Fitting a nanobody to (2Z,6E)-farnesyl diphosphate synthase

A helical tryptophan is the landmark of one site on (2Z,6E)-farnesyl diphosphate synthase from Euryarchaeota, a broad aromatic ring among aliphatic and acidic side chains. That enzyme is our target, and our binder is a 123-residue nanobody.

Target sequence: MIYRFYEKILLRDLRTLPEHVCFMITEQDMLDAPGNLALAAQWCRDLGIKSATFHISTADPARLERCLPRIREVASIARLTLHYRDEKEVSGEGMDVTVAIGKSGREEIAGCVRRMAEDGVDPESVDEDLLESYLTFKYEPDLVIKTGGDHLTDFLIWQSVYSELFFLDVNWALLRKVDFLRALRDFQSRARRFGK

Starting binder: QVQLQESGGGLVQAGSSLRLACAATGSTRIASLMGWYRQAPGKQRGMVAIIFLFGVAIYADSVKGRFTISRDNAKNTVYLQMNSLKPEDTATYYCHASFRSRVRGRRKSSKYWGQGTQVTVSS

Predicted complex (target, then binder):
Amino acid sequence: MIYRFYEKILLRDLRTLPEHVCFMITEQDMLDAPGNLALAAQWCRDLGIKSATFHISTADPARLERCLPRIREVASIARLTLHYRDEKEVSGEGMDVTVAIGKSGREEIAGCVRRMAEDGVDPESVDEDLLESYLTFKYEPDLVIKTGGDHLTDFLIWQSVYSELFFLDVNWALLRKVDFLRALRDFQSRARRFGK
Amino acid sequence: QVQLQESGGGLVQAGSSLRLACAATGSTRIASLMGWYRQAPGKQRGMVAIIFLFGVAIYADSVKGRFTISRDNAKNTVYLQMNSLKPEDTATYYCHASFRSRVRGRRKSSKYWGQGTQVTVSS
């Protein structure tokens, strides 16, 4: 009851939302609260956020195979793109939701370089623009919501090249809608203070 | 303003090693790409090696296996370890850095060059 009252106040005050939100969570977060991914996707959809990405860090994607059915439930409310190992599946309709399991910024860039070599690209012609044309994940988040942990460093380094990204920390297992709405309020407050 | 400061060039005998360094100052941002290019007299400037933010590197065929590029993101510095140097490696070596940003949904790329450091390899 009290949380729903606070939710109404927060919702009333939200005027500027991110268009693209990235959630950076761990294998353990997903195992501890497998239903929270679909809930967070639903919160993003209900608010009119254009797209959401869930990046799940793991040393061994096979450990999350038992979570795939819960991830696939997102297709009932959104257009789900799921990257698991070397496979990509697309299902459902509506808001764009991407789930990437076990991908890192280093592995993504190494894969791009490999594909360029397979295509016969001259190494001396490679620059950032050509590299970006080979990226599997062409998302540009406005807001990154992350859980703590050292394993996020490689992905955060990639994101730090974009000066307008906002990073907010959450406890994934305890995440409630009110906590997400507070994160969006904080995003809004920072954006207004730095000129929209 | 971003400035690139090269160091480590010089005159060496064939078969020797040199280590070039280049620090990017004047920015708190980490360069998305850093690299080394070289230009010999009468030649066009050519890529020697580039390295992306996550340490993935690309080398020109002429230096592959002999040169190693690395970067220290905390210092915003790129290094070129040049082993088994040959007279044909004689050139001015230029540091390059690229910074990408997104401003109100538009991507921008800012590219910077160092003043160059001479590497001369004698037989």

Computation, not measurement, supplies every structure here and every verdict on whether binding rises, falls or holds. Each candidate is built on and compared with the baseline, the best design so far. Replacements are always in the binder, and the residues they touch belong to the target. Numbering is sequential, not an antibody scheme.

Problem: What do p.Phe52Tyr, p.Leu53Ile, p.Phe54Val and p.Arg107Lys do to complex formation? In CDR2, Phe52 touches Ile109 and Leu131, Leu53 touches Ile157 and Val161, and Phe54 lies between Arg106 and Trp158. In CDR3, Arg107 pairs with Glu132 and Glu140.

Solution: Complex formation is predicted to be strongly disfavoured, and no reliable pose emerges. A hydroxyl at 52 may suit its nonpolar neighbours poorly, but the replacements cannot be judged separately.

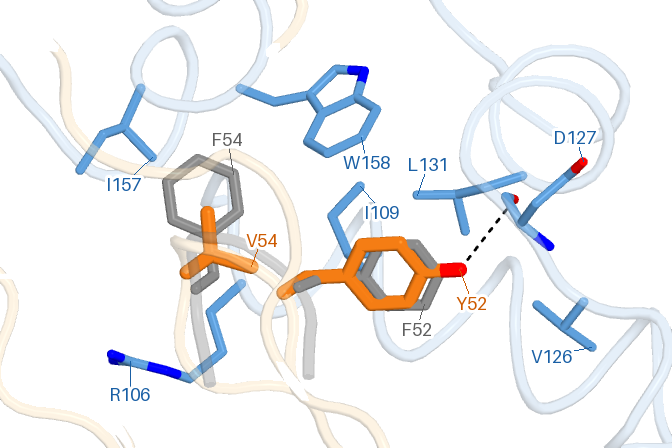
p.Phe54Val and p.Phe52Tyr near target Arg106, Ile109, Leu131 and Trp158, with old side chains gray, new ones orange and target residues blue. In every panel, a dashed line is a polar contact in that particular model; the discussion ignores those that don't recur across predictions.

Problem: True or false: p.Leu33Tyr would cost some binding? Leu33, in CDR1, rests against Asp127 and Glu128.

Solution: True, binding is predicted to drop, and the pose becomes uncertain. The ring may be too bulky here.

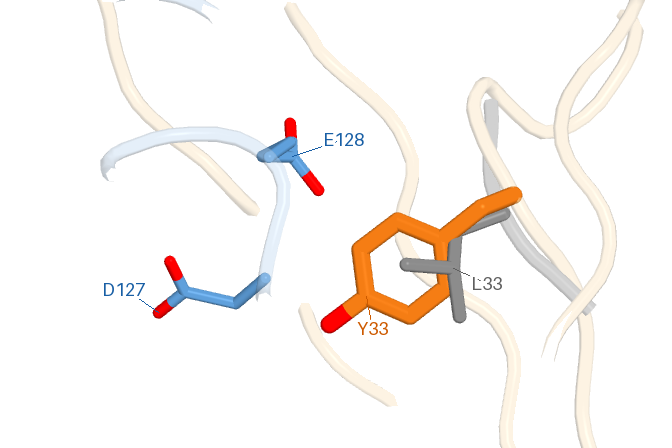
p.Leu33Tyr beside target Asp127 and Glu128.

Problem: If we make p.Ser32Asp in CDR1, where serine hydrogen-bonds to Glu128, do we lose affinity?

Solution: No, predicted affinity rises, and this becomes the baseline. Asp32 now lies against Trp158. Binder Phe52 gains Val126 and Trp158, and binder Arg100 bonds to the Trp158 backbone, while Leu33 leaves Glu128 and Arg102 loses some contact with Glu140. Repulsion from Glu128 may nudge the binder into a better seat around the tryptophan.

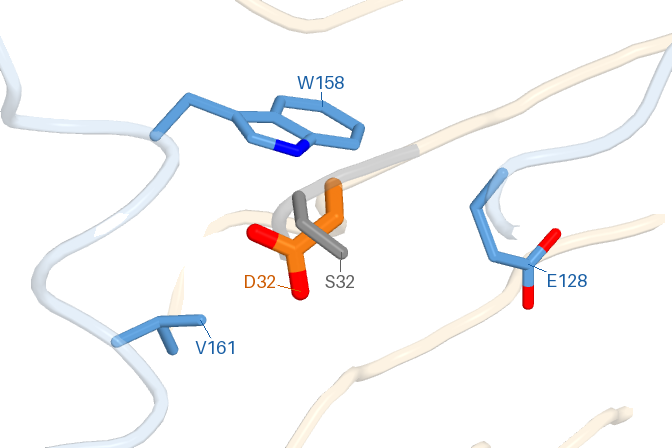
p.Ser32Asp with target Glu128, Trp158 and Val161.

Problem: Is the interaction likely to be reinforced by p.Phe54Gln, p.Arg100Val and p.Arg107Phe? Phe54 touches Arg106, Ile109 and Ile157. Both CDR3 arginines pair with Glu132, and Arg107 also with Glu140.

Solution: No, it is likely badly undermined, with no convincing pose. Removing positive charges beside glutamates and putting an amide among isoleucines could each contribute.

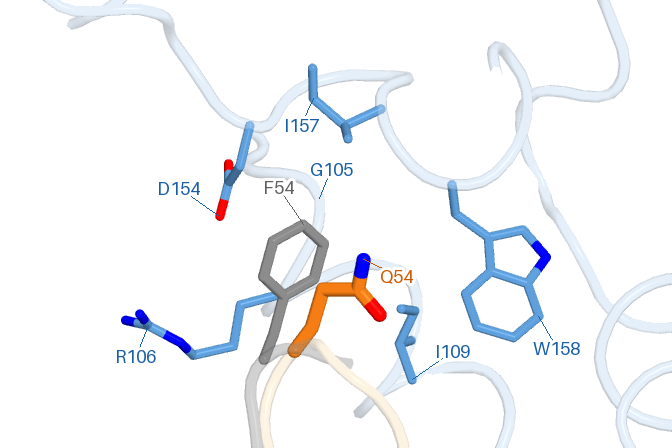
p.Phe54Gln laid onto the baseline pose, near target Arg106, Ile109 and Ile157.

Problem: How should p.Arg29Val, p.Ser98Tyr and p.Arg102Ile affect complex formation? Arg29, in CDR1, grazes Val161. In CDR3, Ser98 hydrogen-bonds to Glu128, and Arg102 pairs with Glu140 and contacts Tyr162.

Solution: The complex is predicted to be far less favourable and cannot be placed confidently. Isoleucine cannot form the salt bridge, and tyrosine may crowd Glu128, though neither effect is isolated.

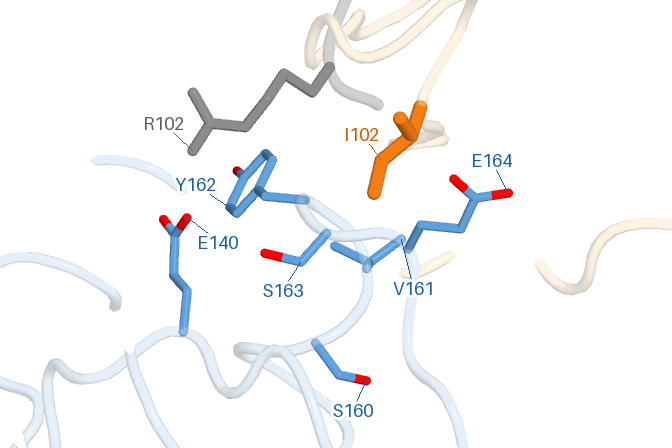
p.Arg102Ile laid onto the baseline pose, near target Glu140 and Tyr162.

Problem: True or false: p.Ser98Pro, at the serine bonded to Glu128, would weaken binding?

Solution: True, the predicted loss is large, leaving no trustworthy pose. Proline has no hydroxyl to offer and may distort the base of CDR3.

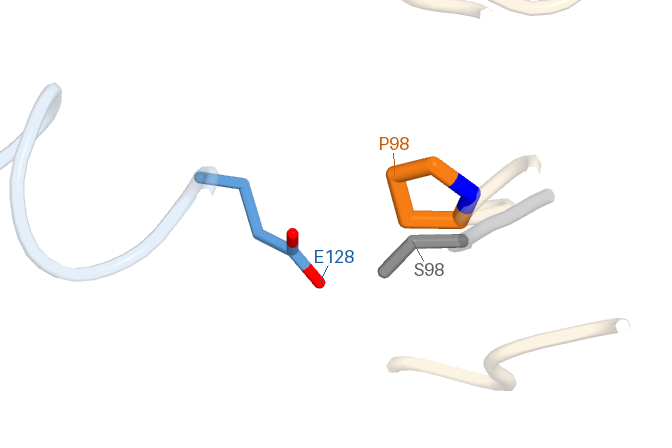
p.Ser98Pro beside target Glu128.

Problem: Do we lose affinity with p.Leu33Ile, p.Gly55Asn, p.Val56Leu and p.Ala57Pro? Leu33 touches Asp127. In CDR2, Val56 meets Ile109, Ala110 and Val113, while Gly55 and Ala57 make no lasting contact.

Solution: No, we are predicted to gain it, and the whole set enters the baseline. Ile33 touches both Asp127 and Glu128, Asn55 stays clear, and Pro57 brushes Val113, which Leu56 gives up. Binder Phe52 trades Ile109 for Val113, and Leu53 loosens from Trp158. Proline may stiffen CDR2, but no single replacement can claim the gain.

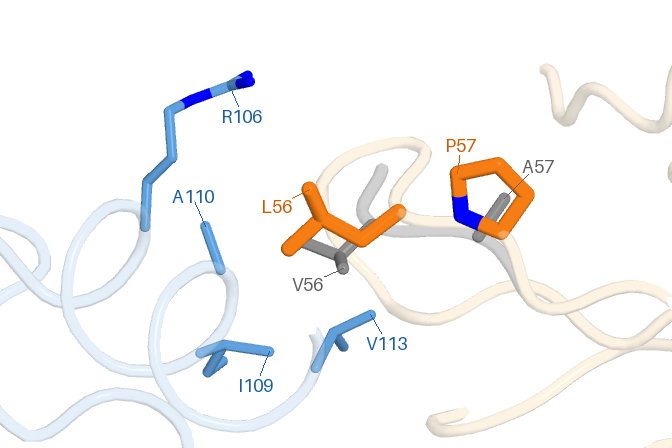
p.Val56Leu and p.Ala57Pro near target Ile109, Ala110 and Val113.

Problem: Are p.Phe54Leu, p.Leu56Arg, p.Pro57Leu and p.Arg100Asn likely to reinforce the interaction? Phe54 and Leu56 share Ile109, Pro57 skims Val113, and Arg100 lies along Trp158 while pairing with Glu132.

Solution: No, it is likely much weakened, and the pose is unresolved. Arg56 would bring charge to a greasy patch, and Asn100 lacks arginine's reach and charge. Either could be responsible.

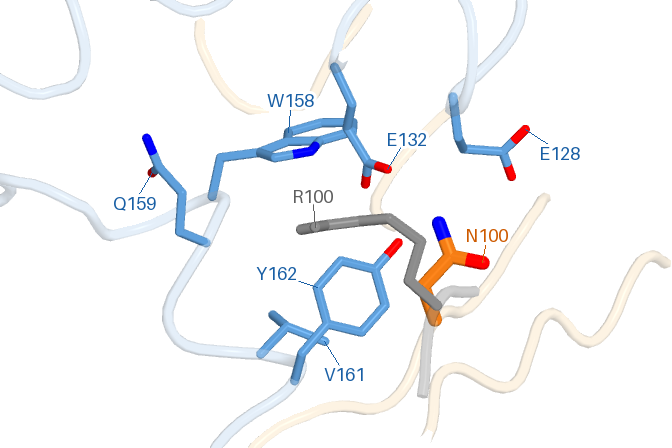
p.Arg100Asn laid onto the baseline pose, near target Glu132 and Trp158.

Problem: What happens to complex formation with p.Leu56Phe, p.Pro57Ala, p.Ile58Val and p.Arg102Lys? Leu56 touches Ile109 and Ala110, Pro57 skims Val113, and Ile58 spans Val113, Pro123 and Val126. Arg102 engages Glu140 and Tyr162.

Solution: It is predicted to be heavily disfavoured, with no dependable pose. Charge is conserved, so altered shape is a plausible cause, such as extra bulk at 56 or less at 58.

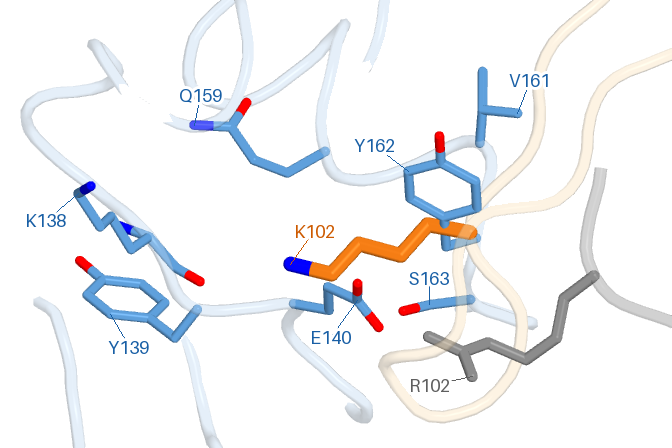
p.Arg102Lys laid onto the baseline pose, near target Glu140 and Tyr162.

Problem: True or false: p.Leu53Asp, p.Tyr59His, p.Arg100Gln and p.Ser109Arg would cost binding? Leu53 grazes Trp158, and Tyr59 in CDR2 grazes Pro123. Arg100 pairs with Glu132, and the binder's CDR3 Ser109 hydrogen-bonds to Glu128.

Solution: True, much of the predicted binding goes, along with any clear pose. Glutamine cannot keep the salt bridge, and aspartate may dislike the nonpolar surroundings of 53, but the blame cannot be divided.

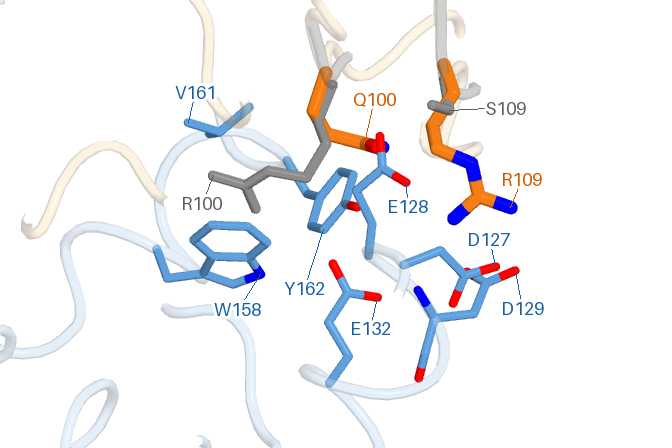
p.Arg100Gln and p.Ser109Arg laid onto the baseline pose, near target Glu128, Glu132 and Trp158.

Problem: If we make p.Phe52Ile, p.Leu53Pro, p.Arg107Lys and p.Lys111Asp, does affinity fall? Phe52 nestles among Val113, Val126, Leu131 and Trp158, which Leu53 brushes. Arg107 pairs with Glu132 and Glu140, and CDR3's Lys111 with Glu128.

Solution: Yes, predicted affinity falls sharply, and no firm pose remains. Losing the ring at 52 and facing Glu128 with another acid are both suspects.

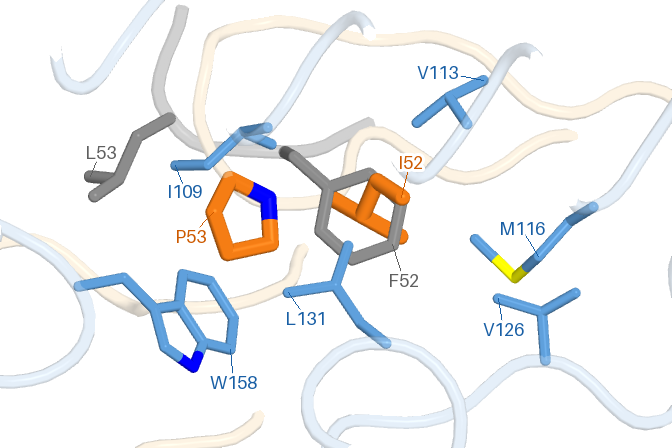
p.Phe52Ile and p.Leu53Pro laid onto the baseline pose, near target Val113, Val126, Leu131 and Trp158.

Problem: Is p.Arg107Val likely to reinforce the interaction? Arg107 bridges Glu132 and Glu140 and leans on Tyr162.

Solution: No, it is likely severely undermined, without a credible pose. This lone replacement suggests that the glutamates need a long, positive partner.

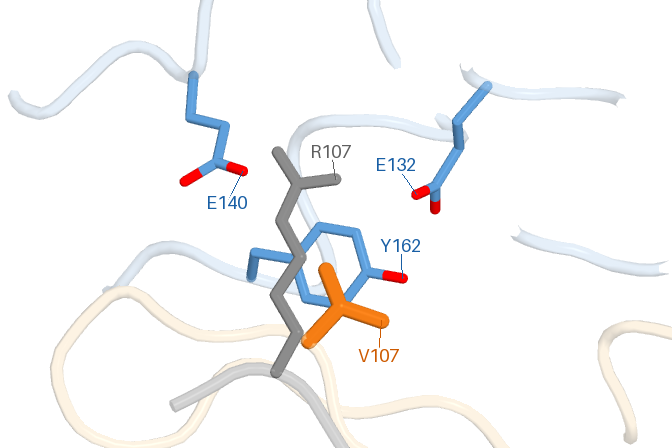
p.Arg107Val laid onto the baseline pose, near target Glu132, Glu140 and Tyr162.

Problem: How does the complex fare with p.Phe54Val, p.Leu56Val and p.Ser101Lys? Phe54 contacts Arg106, Ile109, Asp154 and Ile157, and Leu56 contacts Ile109 and Ala110. Ser101, in CDR3, only brushes Val161 and Tyr162.

Solution: Complex formation is predicted to be favoured, giving a new baseline. Val54 gives up only Asp154, Val56 regains Val113, and the Lys101 backbone bonds to Tyr162, where binder Arg100 and Arg102 each lose a contact. Binder Phe52 swaps Val126 for Ile109, and Leu53 settles onto Ile157 and Trp158. Smaller side chains may let CDR2 sit closer, though the credit belongs to the set.

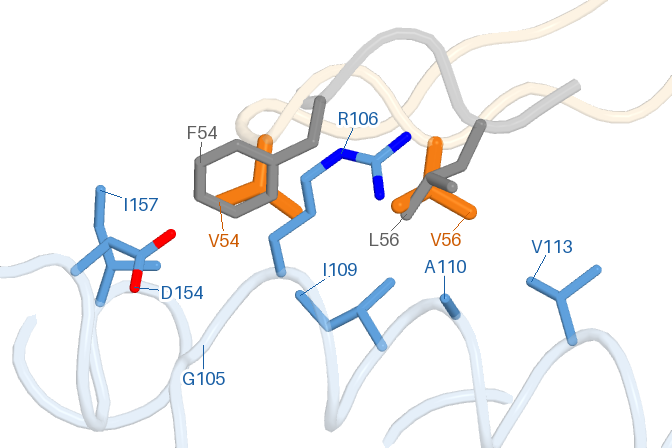
p.Phe54Val and p.Leu56Val near target Arg106, Ile109, Val113 and Ile157.

Problem: True or false: p.Arg29Phe, p.Val56Leu, p.Arg107His and p.Lys111His would reduce binding? Arg29 grazes Val161, and Val56 touches Ile109, Ala110 and Val113. Arg107 pairs with Glu132 and Glu140, and Lys111 with Glu128.

Solution: True, a steep loss is predicted, and the pose is in doubt. Leu56 has been tolerated before, so suspicion leans toward the mostly neutral histidines, poor substitutes in salt bridges.

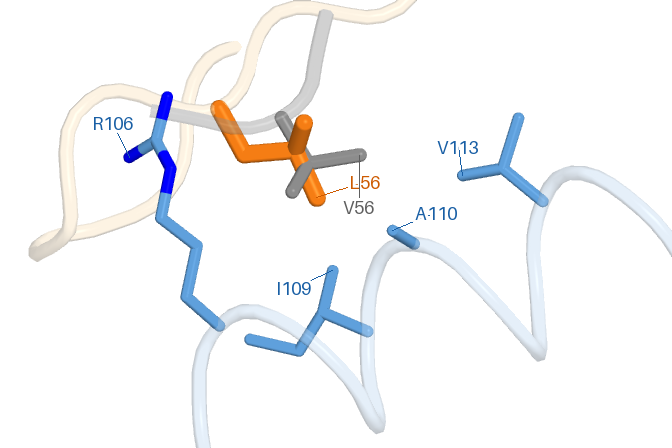
p.Val56Leu near target Ile109, Ala110 and Val113.

Problem: Do we lose affinity with p.Ile50Tyr? Ile50, in CDR2, sits against Val126.

Solution: Yes, predicted affinity plunges. Tyr50 hydrogen-bonds to the Pro123 backbone but leaves Val126, as does binder Ile58, and Val56 loses Val113. The ring probably props the nonpolar surfaces apart, costing more than the new bond repays.

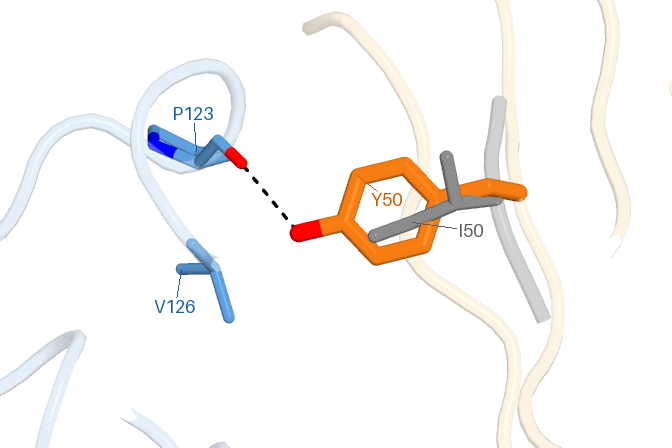
p.Ile50Tyr beside target Pro123 and Val126.

Problem: Would p.Asp32Tyr reinforce the interaction? Asp32 rests against Trp158.

Solution: No, it is likely greatly undermined. Tyr32 reaches Glu128, Leu131 and Val161, but leaves Trp158, and binder Leu53 and Arg100 lose that residue too. The added bulk seems to break up the cluster around the tryptophan.

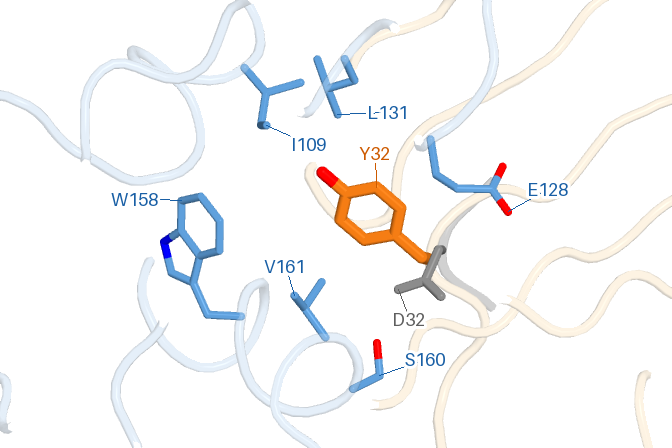
p.Asp32Tyr among target Glu128, Leu131, Trp158 and Val161.

Problem: What do p.Asp32Ser, p.Val56Ile and p.Lys101Arg mean for complex formation? Asp32 touches Trp158, Val56 touches Ile109, Ala110 and Val113, and the Lys101 backbone bonds to Tyr162.

Solution: It is predicted to be disfavoured. Ser32 keeps Trp158 and bonds to Glu128, Ile56 adds Arg106, and Arg101 merely grazes Tyr162. Binder Arg29 and Leu53 gain Val161 and Arg100 gains Asp129, but Ile33 and Arg100 lose Trp158. That may be the earlier shift at 32 running backwards, although the other replacements could contribute.

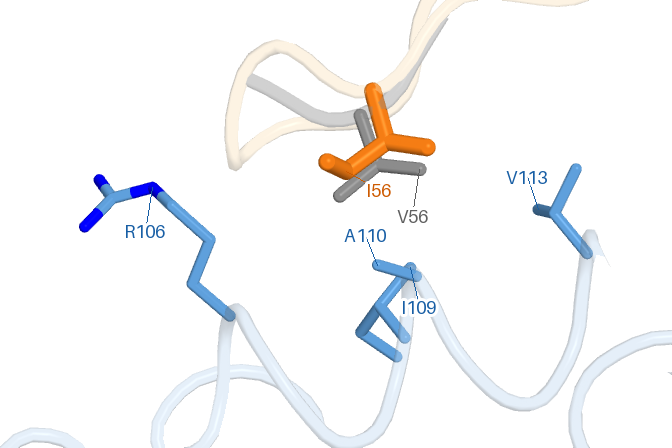
p.Val56Ile near target Arg106, Ile109, Ala110 and Val113.

Problem: True or false: p.Arg107Lys alone would cost binding? Arg107 forms salt bridges with Glu132 and Glu140.

Solution: False, binding is predicted to improve, and lysine joins the baseline. Both salt bridges persist, so the contacts do not explain the gain. Earlier candidates carrying Lys107 probably suffered from their other replacements.

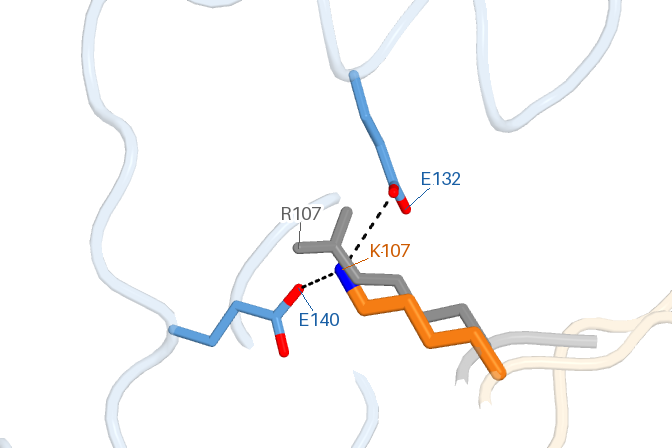
p.Arg107Lys with target Glu132 and Glu140.

This candidate is the overall best, with a confidently modelled interface and far better predicted binding than the start. It carries p.Ser32Asp, p.Leu33Ile, p.Phe54Val, p.Gly55Asn, p.Ala57Pro, p.Ser101Lys and p.Arg107Lys.

Final binder: QVQLQESGGGLVQAGSSLRLACAATGSTRIADIMGWYRQAPGKQRGMVAIIFLVNVPIYADSVKGRFTISRDNAKNTVYLQMNSLKPEDTATYYCHASFRKRVRGRKKSSKYWGQGTQVTVSS

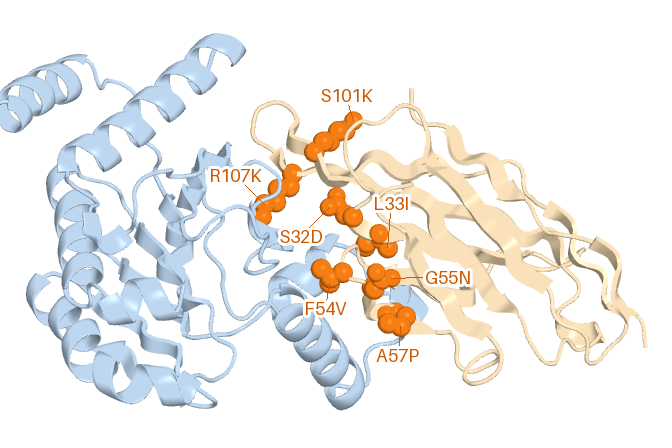
The final complex, with the target pale blue, the binder pale orange and side chains that differ from the start as orange spheres.

For this target, the predictions favour a binder gathered around Trp158, with aspartate at binder position 32, aliphatic side chains at 33 and 53, phenylalanine at 52 and arginine at 100. Against the target's Ile109, Val113, Val126 and Ile157, they favour compact nonpolar residues: isoleucine at 50 and 58, valine at 54 and 56. The acidic flank suits Ser98 opposite Glu128 and positive charge at 100, 102 and 107 opposite Glu132 and Glu140, with lysine preferred at 107.

Evidence for 52, 53, 54, 56, 58, 100 and 102 rests on contacts and grouped replacements, so it is less certain. The clearest things for the binder to avoid, in these predictions, are tyrosine at 32, 33 or 50, proline at 98, and loss of the positive charge at 107.